The target was an SCO family protein from Comamonadaceae.

Target sequence: MIRACAAAPVLLACSPETPAFKSTDVTGASFAKDLRLKDHHGNLRTMKDFKGKIVVVFFGYTQCPDVCPTSMSTMAEVKRLLGTQGDLLQVLFITVDPERDTQPLLKAYIASFDPGFVALRPELDELKGVADNFKIYFKKVPGSTPTSYTMDHSAGKYIFDTEGRARLFSPYGTDAATIAADIKTLLSGT

Starting minibinder: QDEERRYRFISIVDLVFIEVFPPGLRPSDEEIYEKFEEMLEKYEIDPEDREELREILEDQMEQFR

Backbone model:
């Protein structure tokens, strides 16, 4: 067989393949399809509202001591790393603790990180269905009083392309540079 | 530290479910446990921690049932 490079094997595979994404590719998933929740202003939001943007969705609650502020700060840094493309990023924070996370609390919480971030608040009876749709875990962990509980929860990030399709899952702890690189790849049409 | 460790374990279990959910299909329990064992090896989970991760896995399996 005659190789395309006369001195090397013929395949384009003579070059190392670069993975398309560092995050897990969930393209075509049967989950994370429906988003229909009220935001921190009480307005009903769906994925159609964010068409044309890369949407990053993750779950938490405002009384989370470290994991949720870290995720929010990571996403603020991702937005900064995207430069002028940062306007194409929409971050959605969905509370798993609607009993304590009122709309005013969520509004104040989100505003402390970025004015363009949006919080979504399921009603208590919607929470199980939202969690099942996004395949996220949550569990109330009792404290010493009825109101001193914490929440164990999935803290990974779902990343949607500009057409509202779930594409990537980025586990908690993925650094901002990695997430930004994956978003740039999505924006380039991959 | 304890929170960070706990969320590292939750994150590993999340990847189990993310990787076994093929489009349109609910994985069998066997498929979930097989992926779980892969993840324990991949992330070099200490034997003393494996029961804690299994408890998290089984809580999630029950929730998603």

All structures and outcomes here were computed predictions, and none was measured in a lab.

## Step 1: position 60

The first mutation was Q to L at position 60, in the binder's third helix, where the glutamine rested against target Y137. Compared with the starting design, it conferred no appreciable change in predicted binding and was not kept. Leucine lay against the same tyrosine, suggesting that this contact did not need an amide. Nearby, binder F64 gained contact with target D132, while binder Q63 lost contact with target Y137.

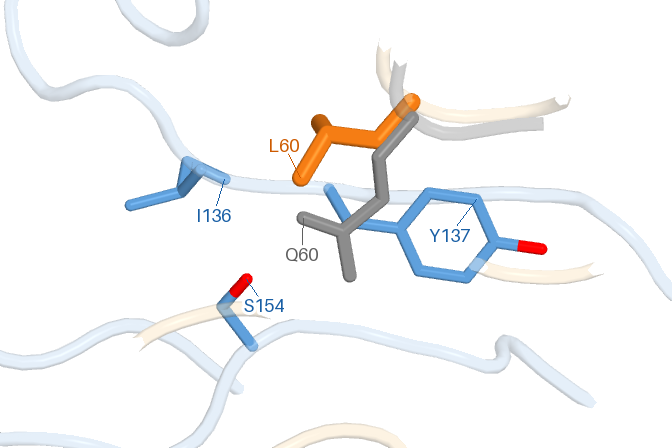
Q to L at position 60, with the old side chain in gray, the new one in orange, and target I136, Y137 and S154 in blue. These views use one predicted model apiece and draw its polar contacts as dashes; the text counts only contacts that most of the models share.

## Step 2: positions 19, 59 and 60

This step combined E to K at position 19, D to K at position 59 and Q to V at position 60. Binder E19 only grazed target T24, and Q60 touched target Y137. Binder D59 hydrogen-bonded to that tyrosine and formed a salt bridge with target K139.

The set was predicted to be strongly affinity-reducing and was dropped. K59 and V60 still touched the tyrosine, but the hydrogen bond and salt bridge were gone. Placing a positive charge near target K139 was a plausible cause, though the mutations were not separated.

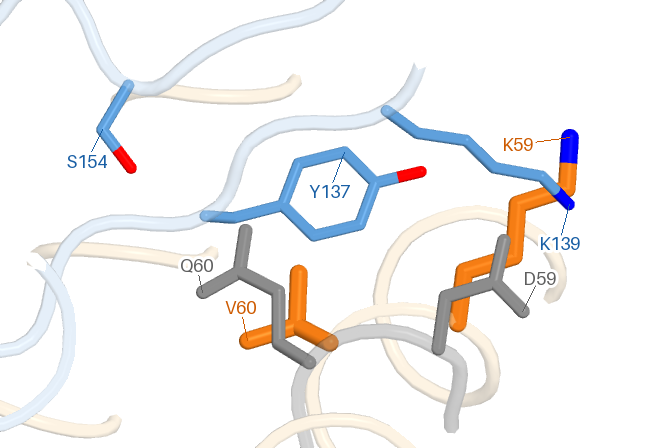
D to K at position 59 and Q to V at position 60, beside target Y137, K139 and S154.

## Step 3: position 11

S to V at position 11 replaced a small first-helix residue that just brushed target Y172. The effect on computed binding was a large reduction, so serine stayed. Valine made fuller contact with Y172, which did not by itself explain the result. Its branched side chain may have been too bulky here, or the serine hydroxyl may have mattered.

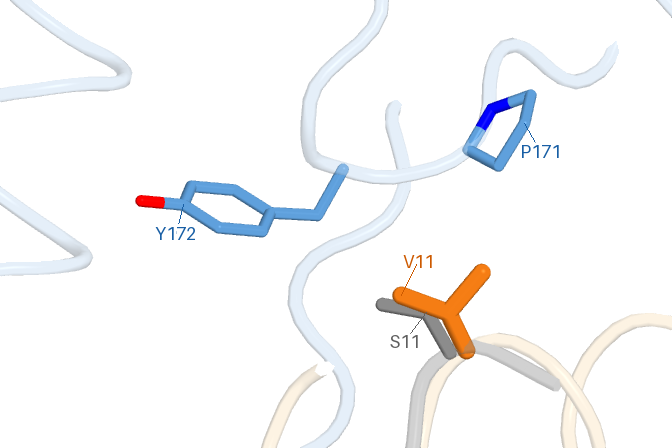
S to V at position 11, next to target P171 and Y172.

## Step 4: position 21

F to N at position 21 changed a residue late in the first helix whose ring lay against target F31 and K135. For this binder, the mutation was predicted to help binding, and it entered the working design. Asparagine kept the contact with F31 but no longer reached K135. The contacts offered no clear reason for the gain, though a smaller, polar residue may have suited this spot better.

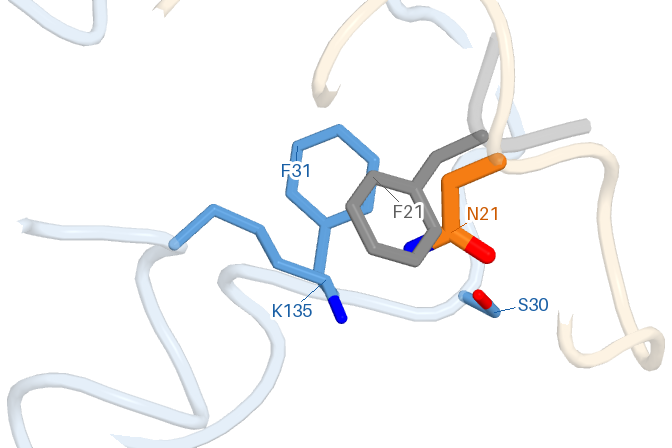
F to N at position 21, with target S30, F31 and K135.

## Step 5: position 14

D to F at position 14 altered the middle of the first helix, where the aspartate hydrogen-bonded to target S154 and touched target F169. In the prediction, the variant looked like a far worse binder than the working design and was discarded. It could not be placed reliably on the target, so its contacts were unknown. A bulky ring unable to make the hydrogen bond probably fitted this site poorly.

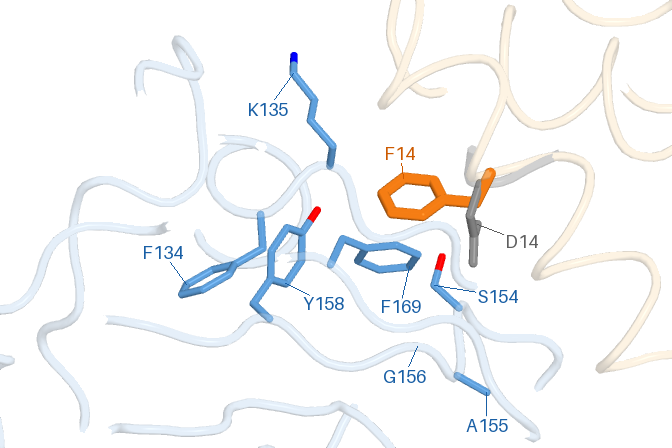
D to F at position 14, among target residues including S154, Y158 and F169.

## Step 6: position 59

D to V at position 59 replaced the carboxylate that bonded to target Y137 and paired with target K139. Judged against the working design, it conferred diminished predicted binding and was left out. Valine still leaned on Y137 but made neither polar interaction. Lysine had lost the same interactions in step 2, supporting the inference that simple contact with the tyrosine could not replace them.

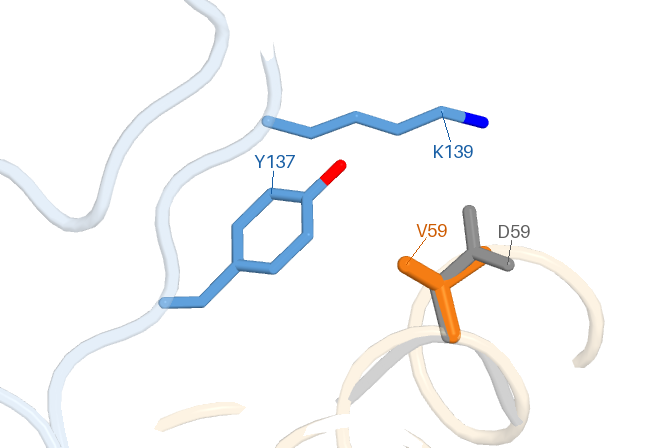
D to V at position 59, beside target Y137 and K139.

## Step 7: position 18

I to Y at position 18 enlarged a first-helix side chain nestled among target F31, Y158 and F169. The mutation was computed to be strongly affinity-reducing, and isoleucine was retained.

Tyrosine kept those neighbours and added hydrogen bonds to target Y158 and the backbone of target F134 and K135. Elsewhere, however, backbone-mediated bonds were lost between binder Y7 and target H153, and between binder Q63 and target K128. The larger ring may have gained its local bonds by shifting the rest of the binder.

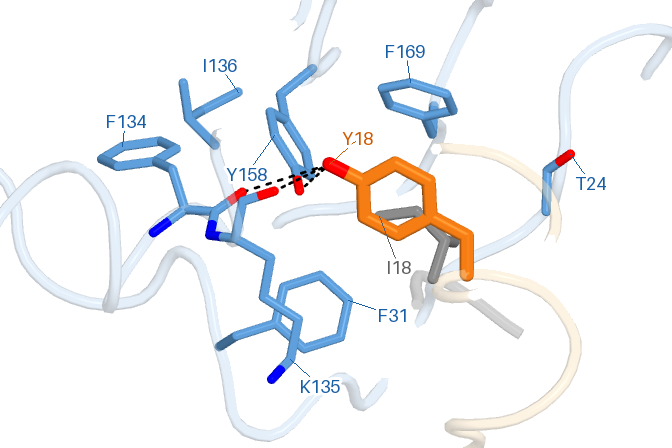
I to Y at position 18, with target residues including F31, F134, K135, Y158 and F169.

## Step 8: position 63

Q to S at position 63 shortened a third-helix residue that hydrogen-bonded to the backbone of target I136 and F138 and rested on target Y137 and F138. The modelled effect on binding was a reduction, and the working design was unchanged. Serine kept the Y137 contact and the bond from its own backbone to target K128, but lost the rest. It was probably too short to reach the backbone groups that the glutamine amide had engaged.

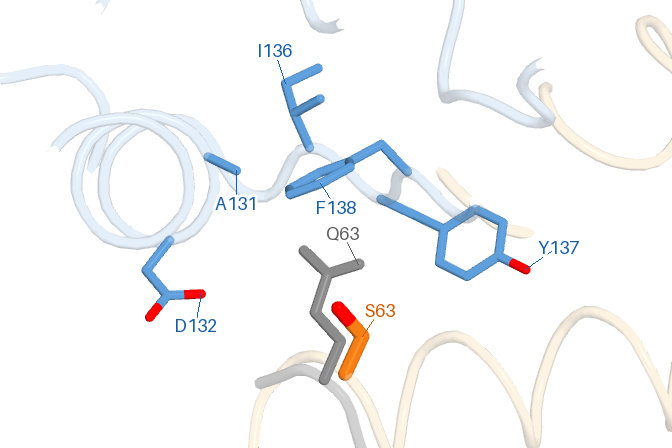
Q to S at position 63, near target I136, Y137 and F138.

## Step 9: positions 7, 10 and 63

The mutations were Y to W at position 7, I to H at position 10 and Q to I at position 63. Binder Y7 sat against target V67, H153, A155 and Y172 and bonded to the backbone of target M151 and H153. Binder I10 touched target D152, and binder Q63 bonded to the backbone of target I136 and F138.

Together they were predicted to hinder binding severely, and none was kept. The side-chain hydrogen bonds from positions 7 and 63 disappeared, W7 exchanged target A155 for D152, and H10 added target Y137. Crowding by tryptophan and loss of the glutamine amide could both have contributed.

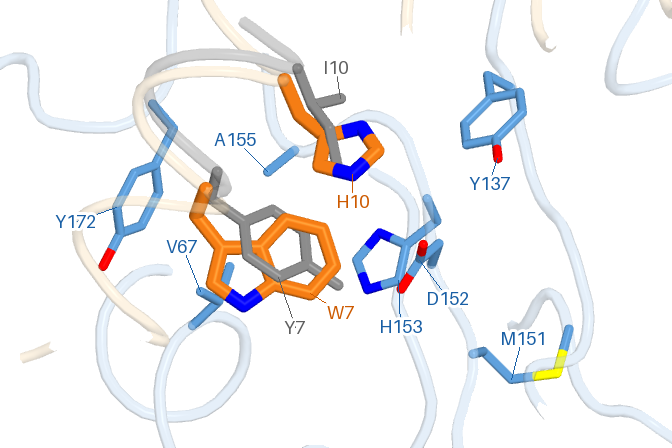
Y to W at position 7 and I to H at position 10, with target residues including V67, Y137, D152, H153 and Y172.

## Step 10: position 22

P to M at position 22 changed the end of the first helix, where proline had only marginal contact with target S30. The variant looked like a better binder in the prediction and became the working design. Methionine reached target V26, A29 and F31, and binder N21 now touched target K135. The long, flexible side chain likely covered a hydrophobic patch that proline had left unused.

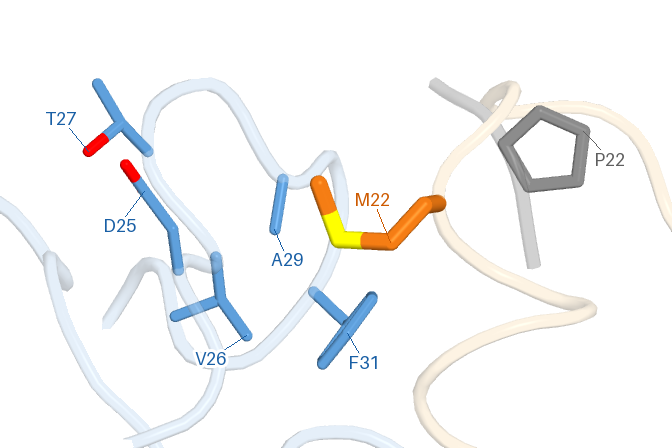
P to M at position 22, beside target V26, A29 and F31.

## Step 11: positions 3, 12 and 23

This step made E to R at position 3, I to V at position 12 and P to G at position 23. Binder E3, early in the first helix, touched target V67 and lay near the similarly charged target D66. Binder I12 and the loop residue P23 had no consistent target partner.

Relative to the working design, the set conferred no real change in predicted binding and was not adopted. R3 moved against target P65, while V12 and G23 stayed clear of the target. Relief of charge repulsion may have been offset by the loss of binder Y7's bond to the target H153 backbone.

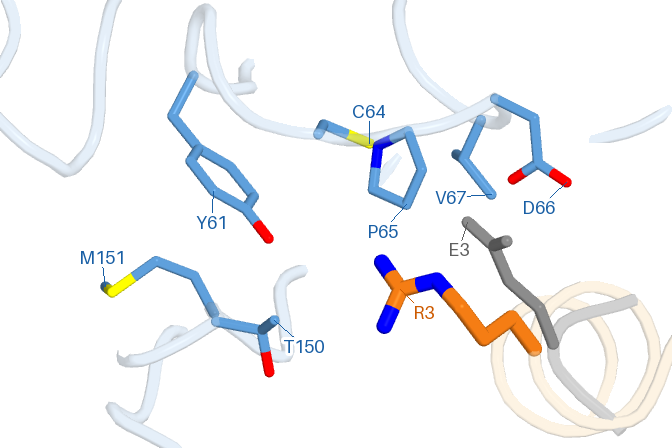
E to R at position 3, near target P65, D66 and V67.

## Step 12: positions 3, 60 and 64

Here E to R at position 3 came with Q to M at position 60 and F to R at position 64. The glutamate lay by target D66 and V67, the glutamine on target Y137, and the phenylalanine on target K135 and I136.

The combination was computed to be affinity-neutral and was set aside. R3 formed a salt bridge with target D66, M60 kept the tyrosine contact, and R64 only skimmed target K135. Gains and losses may have cancelled, or each may have mattered little.

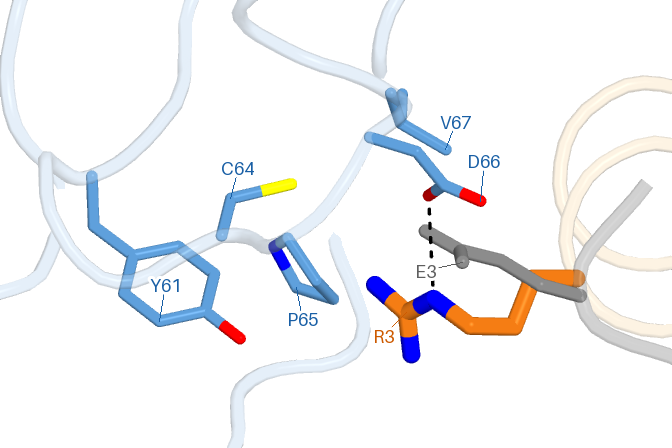
E to R at position 3, with target Y61, C64, P65, D66 and V67.

## Step 13: position 3

E to R at position 3 was next made alone, reversing the charge beside target D66 and V67. Its effect on predicted binding was neutral, so glutamate remained. Arginine again paired with target D66 and touched target P65, while binder Y7 again lost its bond to the target H153 backbone. The salt bridge apparently brought little net benefit, as is common for charge pairs that compete with water.

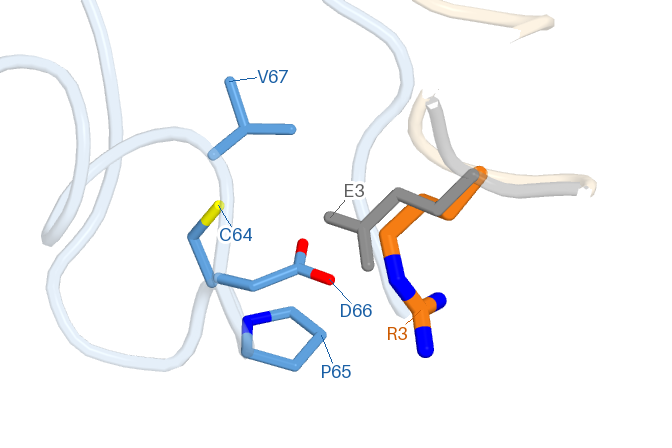
E to R at position 3, beside target C64, P65, D66 and V67.

## Step 14: position 64

F to L at position 64 removed a ring near the binder's C terminus that rested on target K135 and I136. For this binder, the mutation was modelled as binding-neutral and was not carried forward. Leucine made only glancing contacts with target K128, A131, D132 and I136, while binder Q60 gained a hydrogen bond to the target K135 backbone. Together with step 12, this suggested that the ring was dispensable.

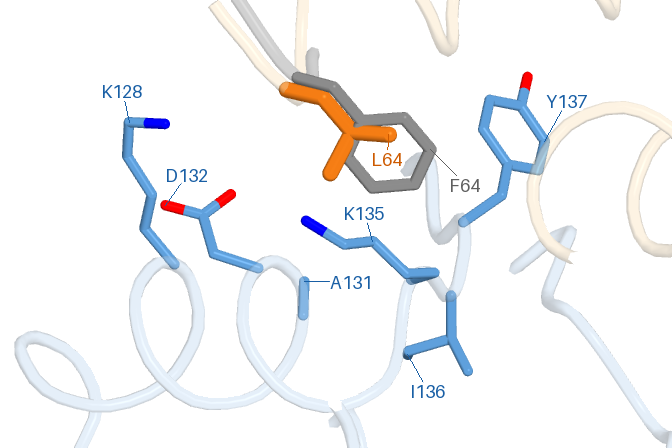
F to L at position 64, with target K128, A131, D132, K135 and I136.

## Step 15: positions 7, 9 and 60

The mutations were Y to F at position 7, F to L at position 9 and Q to M at position 60. Binder Y7 lay among target V67, H153, A155 and Y172, hydrogen-bonding to target M151 and H153. Binder F9 had no lasting target contact, and Q60 touched target Y137.

As modelled, the variant looked like a better binder than the working design and replaced it. F7 gave up the hydrogen bonds but kept the ring's contacts and added target D152. Binder R6 and R8 settled against target D152 and Y172, respectively. L9 stayed away from the target, and M60 remained on target Y137. Removing the hydroxyl may have let the first helix sit closer, but no mutation was tested alone to establish its share.

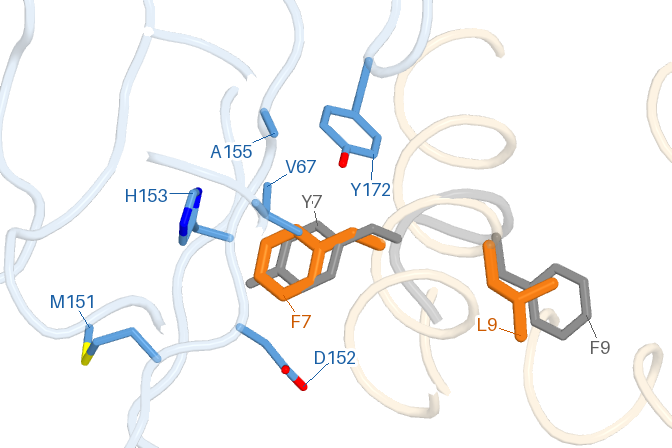
Y to F at position 7 and F to L at position 9, with target V67, D152, H153, A155 and Y172.

## Step 16: positions 8, 18 and 24

This step joined R to H at position 8, I to Y at position 18 and G to Y at position 24. Binder R8 lay against target Y172, I18 sat among target F31, Y158 and F169, and the binder's loop residue G24 grazed target S30.

Against the working design, the set conferred greatly diminished predicted binding and was rejected. No dependable arrangement on the target emerged. Tyrosine at position 18 was a likely contributor, given step 7, although the other mutations could have added to the loss.

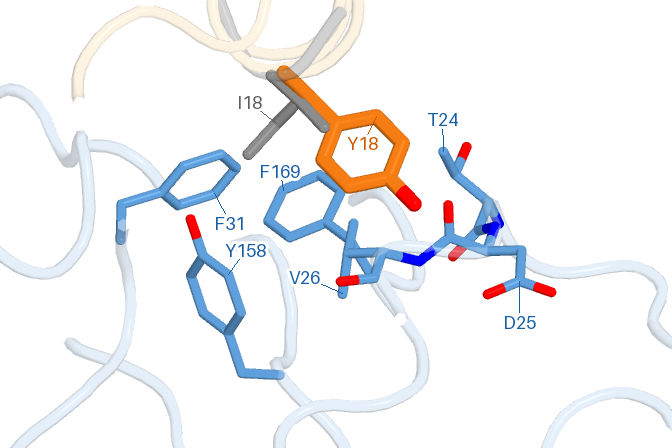
I to Y at position 18, with the variant laid onto the earlier design's pose near target F31, Y158 and F169.

## Step 17: position 3

E to D at position 3 shortened a side chain that now touched target P65, D66 and V67 and hydrogen-bonded to the backbone of D66 and V67. The mutation was predicted to be affinity-neutral and was not kept. Aspartate lost those interactions while leaving a negative charge near target D66. Like the arginine variants, it suggested that contacts from this position counted for little.

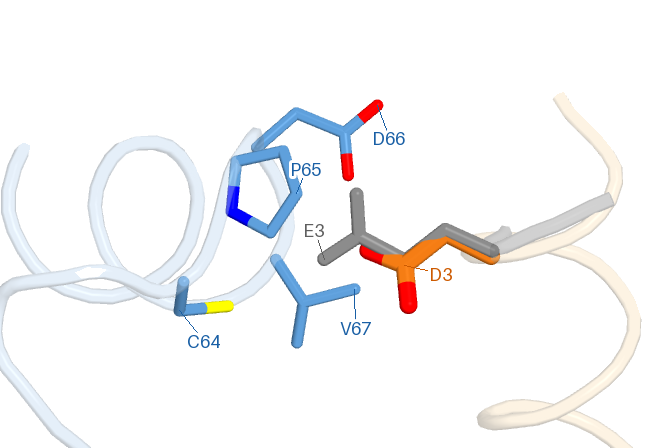
E to D at position 3, next to target C64, P65, D66 and V67.

## The resulting design

The best design was the one from step 15, predicted to bind far better than the start and modelled with a confident interface. It carried Y to F at position 7, F to L at position 9, F to N at position 21, P to M at position 22 and Q to M at position 60.

Final sequence: QDEERRFRLISIVDLVFIEVNMPGLRPSDEEIYEKFEEMLEKYEIDPEDREELREILEDMMEQFR

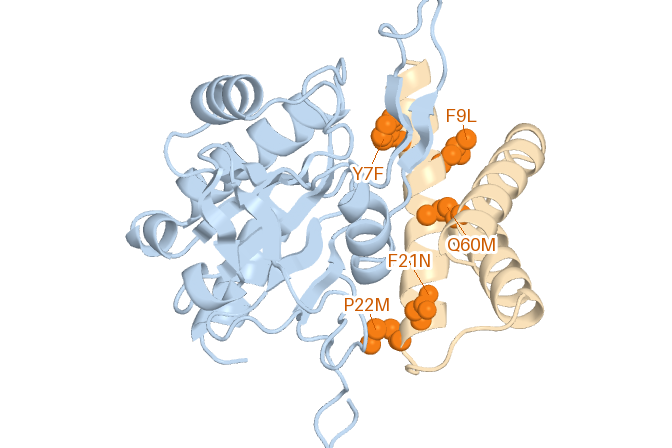
The whole final complex, with the target in pale blue, the binder in pale orange and the side chains that differ from the start as orange spheres.

## What the predictions favored

Along the binder's first helix, the predictions favored hydrophobic side chains sized to their sites: isoleucine at 18 among target F31, Y158 and F169, and methionine at 22 over target V26, A29 and F31. Phenylalanine at 7 fitted by target V67, H153 and A155, though it improved the design only as part of a set. Smaller polar residues were preferred between these: serine at 11, which bonded to the target Y172 backbone in the final model, aspartate at 14 against target S154, and asparagine at 21.

On the third helix, they favored aspartate at 59 for target Y137 and K139, and glutamine at 63 to reach the backbone of target I136 and F138. Binder positions 3, 60 and 64 tolerated change. The predictions argued against valine at 11, aromatic bulk at 14 or 18, and removing the polar interactions at 59 or 63. New hydrogen bonds or salt bridges did not improve predicted binding when contacts elsewhere were lost in exchange.